Target, a YajG family lipoprotein from Psychromonas: MTYLLLKKAYRAILITSTVLLMACSTSPTSVQLQPELSFKKTEPLMGSLIWGVHSQDQRIAHYLIAIENGDNENAARLVNESRNSRVIIEKVLQEQWIKQGLAIQADSANIIDIQLIKLLAEVEQNSLTYKIDSNIIIKVKLHADNKIFNKTFNSRFGEEGVFTADVEKVTKQLNDQLSQLLTEILHDSELNAKLQKI

Starting nanobody: QVQLQESGGGLVQAGGSLRLSCAASGRTFSILSFGWFRQAPGTEREFVAAIYVSGGNTYYADSVKGRFTISIDKAKNTVYLQMNSLKPEDTAVYYCAAGVRLSGTRAKYYWGQGTQVTVSS

Folding the sequences together gives this model.
Amino acid sequence: MTYLLLKKAYRAILITSTVLLMACSTSPTSVQLQPELSFKKTEPLMGSLIWGVHSQDQRIAHYLIAIENGDNENAARLVNESRNSRVIIEKVLQEQWIKQGLAIQADSANIIDIQLIKLLAEVEQNSLTYKIDSNIIIKVKLHADNKIFNKTFNSRFGEEGVFTADVEKVTKQLNDQLSQLLTEILHDSELNAKLQKI
Amino acid sequence: QVQLQESGGGLVQAGGSLRLSCAASGRTFSILSFGWFRQAPGTEREFVAAIYVSGGNTYYADSVKGRFTISIDKAKNTVYLQMNSLKPEDTAVYYCAAGVRLSGTRAKYYWGQGTQVTVSS
Repeated sequence: MTYLLLKKAYRAILITSTVLLMACSTSPTSVQLQPELSFKKTEPLMGSLIWGVHSQDQRIAHYLIAIENGDNENAARLVNESRNSRVIIEKVLQEQWIKQGLAIQADSANIIDIQLIKLLAEVEQNSLTYKIDSNIIIKVKLHADNKIFNKTFNSRFGEEGVFTADVEKVTKQLNDQLSQLLTEILHDSELNAKLQKI
Repeated sequence: QVQLQESGGGLVQAGGSLRLSCAASGRTFSILSFGWFRQAPGTEREFVAAIYVSGGNTYYADSVKGRFTISIDKAKNTVYLQMNSLKPEDTAVYYCAAGVRLSGTRAKYYWGQGTQVTVSS
């Protein structure tokens, strides 16, 4: 048996093990939400007003996921957003309103103000299980011709899981939750009526 | 007032192309945007494409993105919809719409009468 064949096999095993360890040891410190709307067809949403779309970030902090180990005395592990979710939400809503025929000009005195109040998945991680409690709160305010309308949209999600909470799975769950809430905002008949005529 | 007249509809085989035109007349200097919408029998009218006159920004429904192109000839006050790689599900009456600026905060919308597009397999 040649010594060279054993050396090649040993090096192949070491290289494979190193790649696996590097892949398994990487854990994201930031994530980005990419909400997707589940619209198939859109009715026209047209009215007599030209709207400017704006948004405010009213969250206390910009992390999306907070993971606490089961002992409350340990510091939470925080997963930050890699891009501002307020900007993402504004863009998604504005583009869909444009597709529905809403007249939008940034400098209009008529204002759609999207307020991001809460966007957070809280995870309690125990040795064998975890709990997720995710909350999203978005307020939409309309200002036109000295009239004000506002509506708050809430989404709450709770789940228990086995073993370790996976940041990618929690991110996907929060992203699906946001996608559903944005779809709810876009389908809200009271808001849509006000957008056409306040 | 703005009047819109669509043209260019017709019968075409799947995989073929058509170009729709929508000519605007009247107070056209105030047009902010043009849009194309479509409606098949038994369905709701749906968005297809839009173009904002000033910035030239375009928007497309996901179902037509990459196949349809909206464009404008400002000198003729005419918006076009180039439809390539047509599918039977594109069969519908196509409507042109224009958003007309009345003031800094107000707009009014005008619709054309529609033009039929039929895509056979």

The site is a patch of target loops, spanning Met46 to Ile50 and Gly101 to Asn110, beside a helix bearing Ile98 and Lys99. The nanobody's CDR3 lies along the loops, pairing backbone to backbone with target Ser48 and Ile50, while CDR2 and the framework reach the helix. All mutations are in the nanobody, and numbering runs sequentially along each chain rather than by an antibody scheme. Every structure here, and every gain, loss or tie in binding, is a computational estimate rather than a measurement.

## Variant 1: position 105

Predicted binding after Thr105 to Met is about the same, so the starting design stays. This CDR3 residue hydrogen-bonds through its backbone to target Ile50 and Asn110, and methionine keeps those bonds. Its longer side chain trades packing on target Ala109 and Asn110 for Ile50 and Ser108, while nanobody Arg106 loses its hydrogen bond to target Ser48. The preserved backbone bonds may explain the tie.

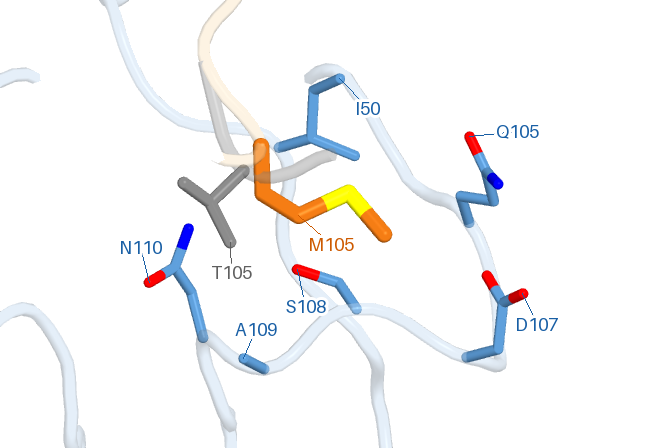
Thr105 to Met near target Ile50, Ser108, Ala109 and Asn110, with the old side chain gray, the new one orange and target residues blue. Throughout, dashed lines are the polar contacts of just the one model drawn; the description keeps to bonds found in a majority of the models.

## Variant 2: positions 57 and 104

Asn57 to Ser with Gly104 to Arg yields a binder expected to grip about as firmly as the starting design, and neither is kept. Position 57, in CDR2, makes no lasting contact with either side chain. In CDR3, glycine only grazes target Ile50 and Ser108; arginine also brushes Asp107 but forms no salt bridge. Nanobody Tyr52 loses its hydrogen bond to the backbone of target Ile104.

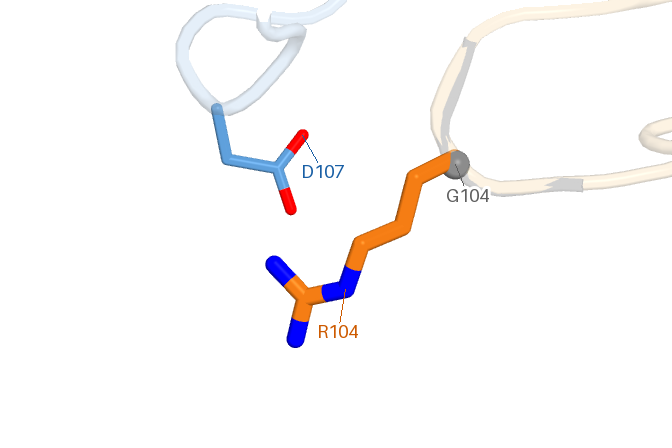
Gly104 to Arg beside target Asp107.

## Variant 3: positions 59, 104 and 105

For Tyr59 to Leu, Gly104 to Gln and Thr105 to Leu together, the predicted direction of binding is sharply downward. They remove the CDR2 ring that rests on target Ile98 and alter CDR3 where it meets the target loops. The variant has no reliable modelled placement, so its contacts cannot be read or any single mutation blamed. The starting design stands.

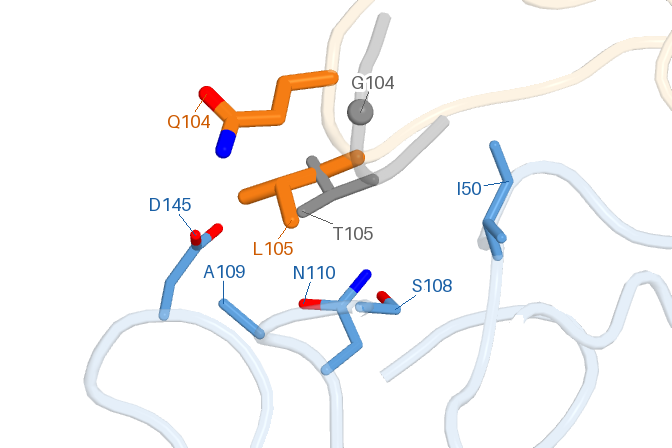
Thr105 to Leu and Gly104 to Gln, with target Ile50, Ser108, Ala109, Asn110 and Asp145.

## Variant 4: positions 29, 104 and 109

After Phe29 to Ser, Gly104 to Arg and Tyr109 to His, predicted binding is stronger, and this becomes the best design so far. Position 29, in CDR1, has no steady contact before or after, and Arg104 again only skims the target. In CDR3, histidine preserves the tyrosine's packing on target Met46, while hydrogen bonding shifts from the backbone of target Gly101 and Ala103 to that of Gly47 and Gly101. Nanobody Tyr52 again loses its bond to target Ile104. These contacts do not clearly explain the gain, which belongs to the set as a whole.

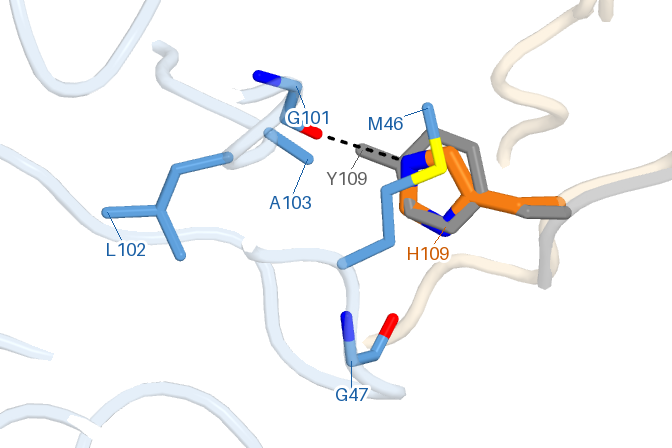
Tyr109 to His among target Met46, Gly47, Gly101, Leu102 and Ala103.

## Variant 5: position 99

Gly99 to Leu yields a binder modelled to grip more firmly than the best design so far, and it is carried forward. The CDR3 glycine makes no steady contact, whereas leucine packs against target Ala103. Covering that small nonpolar side chain plausibly supplies the gain. It comes even though nanobody His109 exchanges its hydrogen bonds for packing on target Gly101, and framework Phe37 leaves target Pro44.

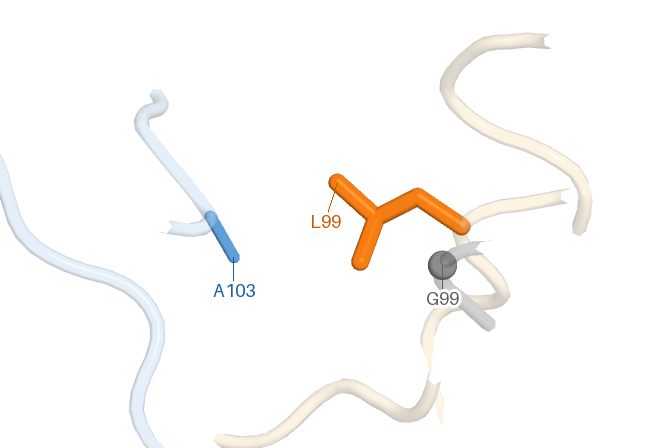
Gly99 to Leu next to target Ala103.

## Variant 6: position 109

With His109 to Val, computed binding falls steeply, so histidine stays. The ring lies against both target Met46 and Gly101, but valine reaches only Met46. A short, branched side chain apparently cannot span this surface as a flat ring does.

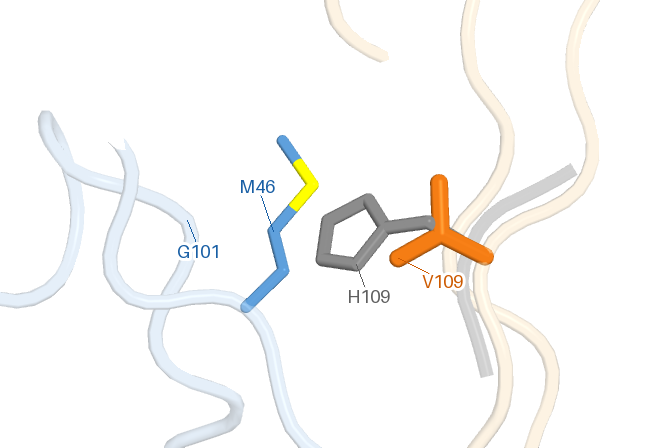
His109 to Val with target Met46 and Gly101.

## Variant 7: position 59

Binding after Tyr59 to Gly is predicted to be far weaker, and the mutation is dropped. The tyrosine now packs on Glu95 and Ile98 of the target helix, while glycine merely grazes Lys99. Nanobody Tyr60, Arg106 and His109 also lose contacts. CDR3 gains a salt bridge from Arg101 to target Asp107 and packing of Thr105 on target Ala109, but these do not compensate. The ring seems to anchor this side of the interface.

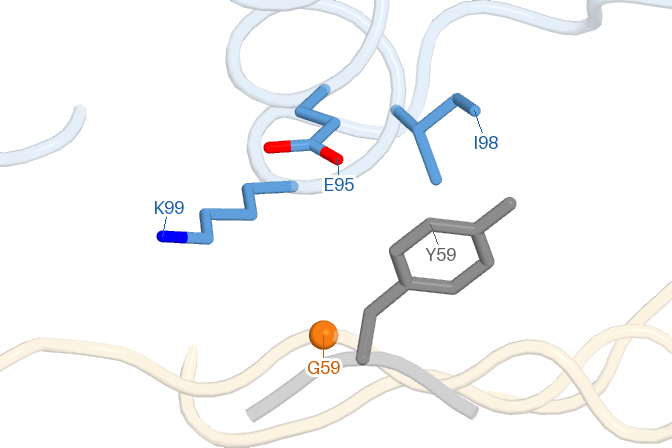
Tyr59 to Gly facing target Glu95, Ile98 and Lys99.

## Variant 8: position 106

Arg106 to Trp yields a binder expected to grip much less firmly than the best design so far, so arginine stays. In CDR3, it hydrogen-bonds to target Ser48 and forms a salt bridge with Asp145. Tryptophan makes neither interaction and instead packs on target Ser48 and Leu49. The lost bonds alone need not account for the drop; a bulky, rigid ring may sit poorly beside the paired backbones.

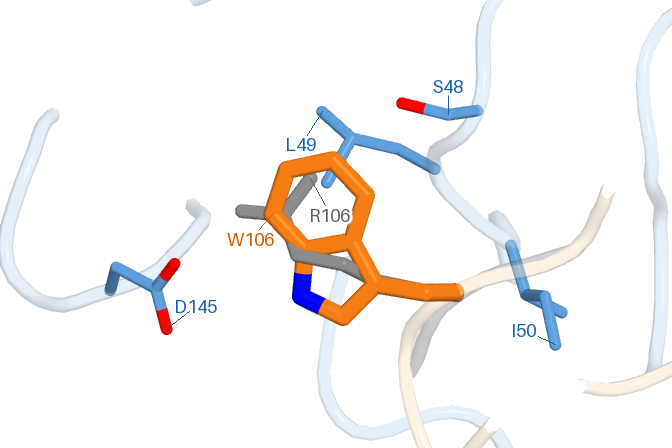
Arg106 to Trp near target Ser48, Leu49, Ile50 and Asp145.

## Variant 9: positions 32 and 109

For Leu32 to Ile with His109 to Tyr, the predicted direction is upward, making this the best design so far. In CDR1, isoleucine packs on target Gln105 as leucine does. The restored tyrosine keeps the packing on target Met46 and Gly101 and adds a hydrogen bond to the Gly101 backbone. Nanobody Tyr52 regains its bond to target Ile104, and Arg101 gains a hydrogen bond to target Gln105 and a salt bridge with Asp107, although Arg106 loses its salt bridge with target Asp145. The richer polar network may explain the gain, but neither mutation is tested alone.

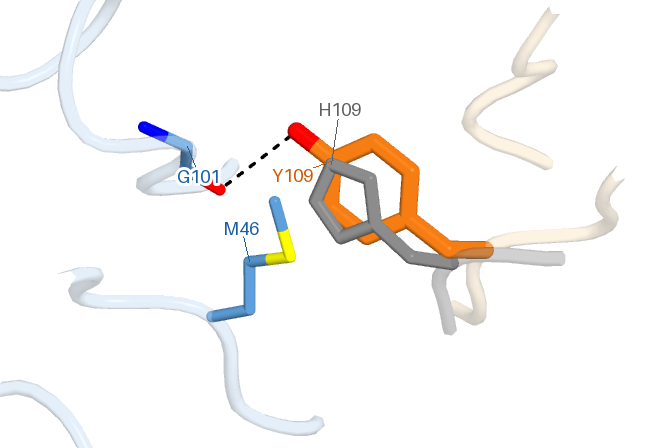
His109 to Tyr against target Met46 and Gly101.

## Variant 10: positions 59, 105 and 107

After Tyr59 to Asn, Thr105 to His and Ala107 to Ile, computed binding is far weaker, and all are discarded. The ring on the target helix is gone, and larger side chains occupy the CDR3 positions that pair with target Ile50 and Ser48. Lost packing or crowding could be responsible, but no dependable bound arrangement emerges to distinguish them.

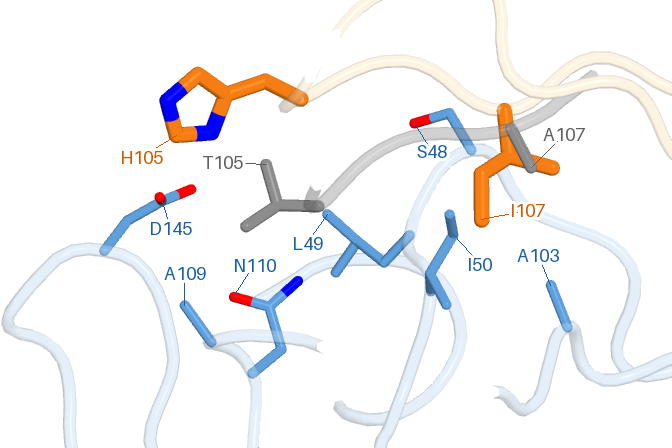
Thr105 to His and Ala107 to Ile, laid onto the earlier design's pose, near target Ser48, Leu49, Ile50, Ala103, Ala109 and Asn110.

## Variant 11: positions 104 and 106

Arg104 to Tyr with Arg106 to Ser yields a binder predicted to grip about as firmly as the best design so far, which is retained. Arg104 by now hydrogen-bonds to target Asp107 and Ser108; tyrosine instead pairs its backbone with target Ala109. Ser106 gives up the hydrogen bond to target Ser48 and touches that loop only lightly. Arginine thus seems dispensable at 106, which points toward bulk as tryptophan's problem.

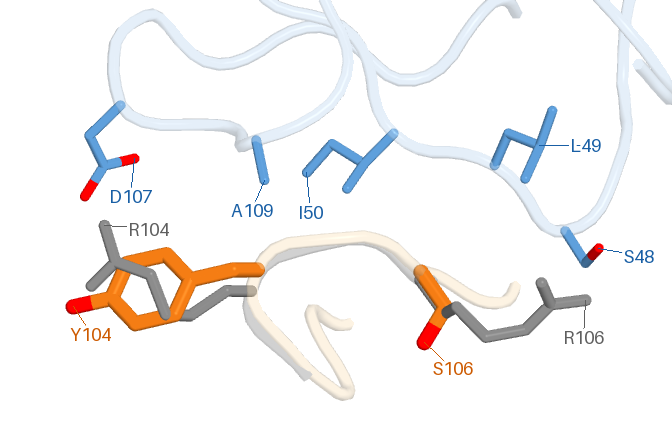
Arg104 to Tyr and Arg106 to Ser, with target Ser48, Leu49, Ile50, Asp107 and Ala109.

## Variant 12: positions 106, 107 and 109

With Arg106 to Glu, Ala107 to Ser and Tyr109 to Ile, modelled binding moves sharply downward, and none is kept. The mutations reverse a charge near target Asp145, add polarity against Ile50 and remove the ring on Met46. The last echoes the valine variant, but the complex is too uncertain to assign a cause.

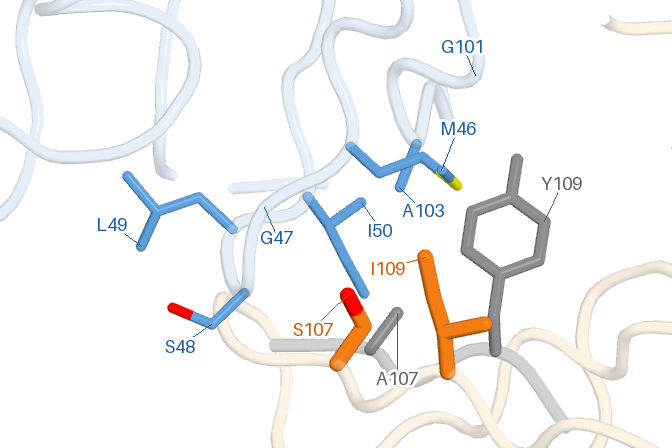
Ala107 to Ser and Tyr109 to Ile beside target Met46 to Ile50, Gly101 and Ala103.

## Variant 13: positions 57 and 104

Predicted binding after Asn57 to Asp and Arg104 to Gly is essentially unchanged, so the best design so far stands. Position 57 still has no steady partner. Glycine loses the hydrogen bonds to target Asp107 and Ser108 and only brushes Ile50 and Ser108, suggesting that those bonds contribute little.

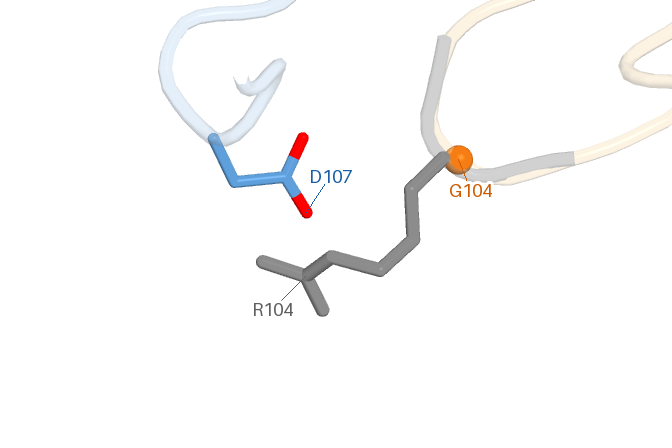
Arg104 to Gly near target Asp107.

## Variant 14: position 104

Arg104 to Tyr alone yields a binder computed to grip about as firmly as the best design so far, and it is not adopted. Packing on target Ala109 replaces arginine's hydrogen bonds. Nanobody Thr105 loses its own contact with that alanine and Arg101 its salt bridge, while Tyr52 gains packing on target Ile104. These exchanges appear to balance.

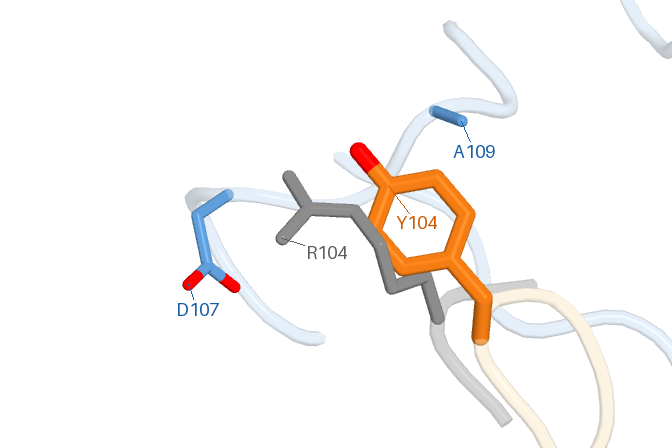
Arg104 to Tyr with target Asp107 and Ala109.

## Variant 15: position 32

For Ile32 to Phe, predicted binding shows no clear movement either way, and isoleucine stays. Phenylalanine keeps the packing on target Gln105 and extends to Ile50. The position evidently has room for a ring, though the added contact brings no apparent benefit.

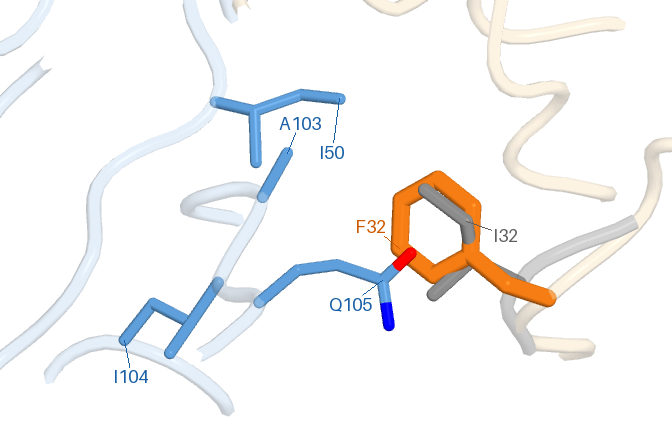
Ile32 to Phe near target Ile50, Ala103, Ile104 and Gln105.

## Variant 16: position 109

Binding after Tyr109 to Lys is predicted to be weaker, so tyrosine is retained. Lysine loses the packing on target Met46 and the hydrogen bond to Gly101, which it only grazes. Nanobody Phe37 also leaves Met46, and Arg104 and Thr105 lose contacts, despite a new salt bridge between framework Glu46 and target Lys41. A flexible, charged chain seems a poor substitute for a ring here.

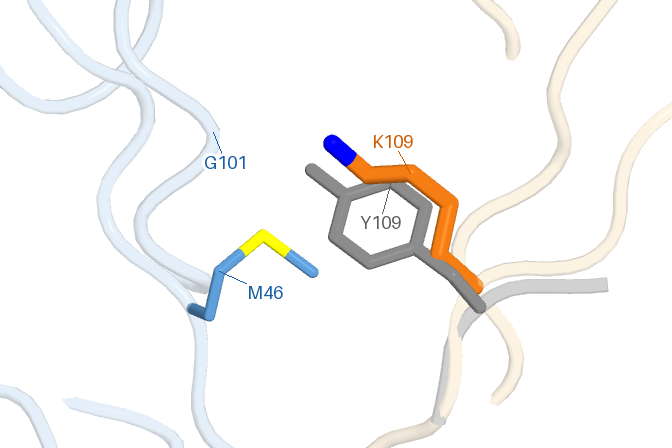
Tyr109 to Lys with target Met46 and Gly101.

## What the target favors

The best design overall is variant 9, with a confidently modelled interface and far stronger predicted binding than the start. It carries Phe29 to Ser, Leu32 to Ile, Gly99 to Leu and Gly104 to Arg, with position 109 back at tyrosine.

Final nanobody: QVQLQESGGGLVQAGGSLRLSCAASGRTSSIISFGWFRQAPGTEREFVAAIYVSGGNTYYADSVKGRFTISIDKAKNTVYLQMNSLKPEDTAVYYCAALVRLSRTRAKYYWGQGTQVTVSS

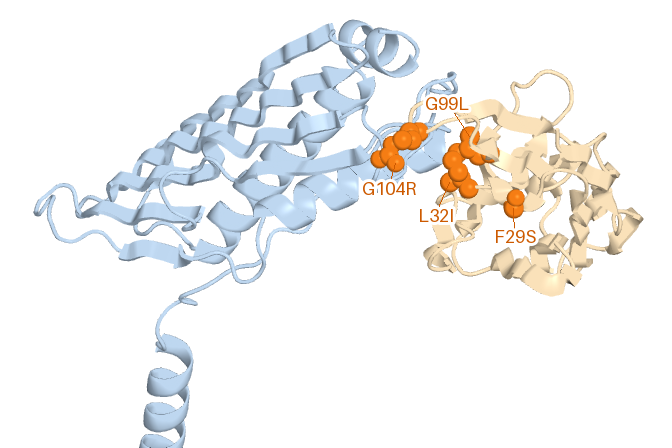
The final complex, with the target pale blue, the nanobody pale orange and side chains that differ from the start as orange spheres.

The predictions favor an aromatic ring at nanobody position 109, spanning target Met46 and Gly101, and tyrosine at 59, against the target helix. Leucine at 99, covering target Ala103, is the only mutation shown to help on its own. Between target Ser48 and Asn110, the favored design keeps the backbone hydrogen bonds of nanobody Thr105 and Ala107, with Arg101 bonding to target Gln105 and Asp107.

Other nanobody positions look permissive: 32 takes aliphatic or aromatic side chains, 57 small polar ones, and 104 glycine, arginine or tyrosine, while methionine at 105 and serine at 106 also appear tolerated. The predictions argue against stripping the side chain from 59, placing tryptophan at 106, or replacing the ring at 109 with a short branched or charged side chain.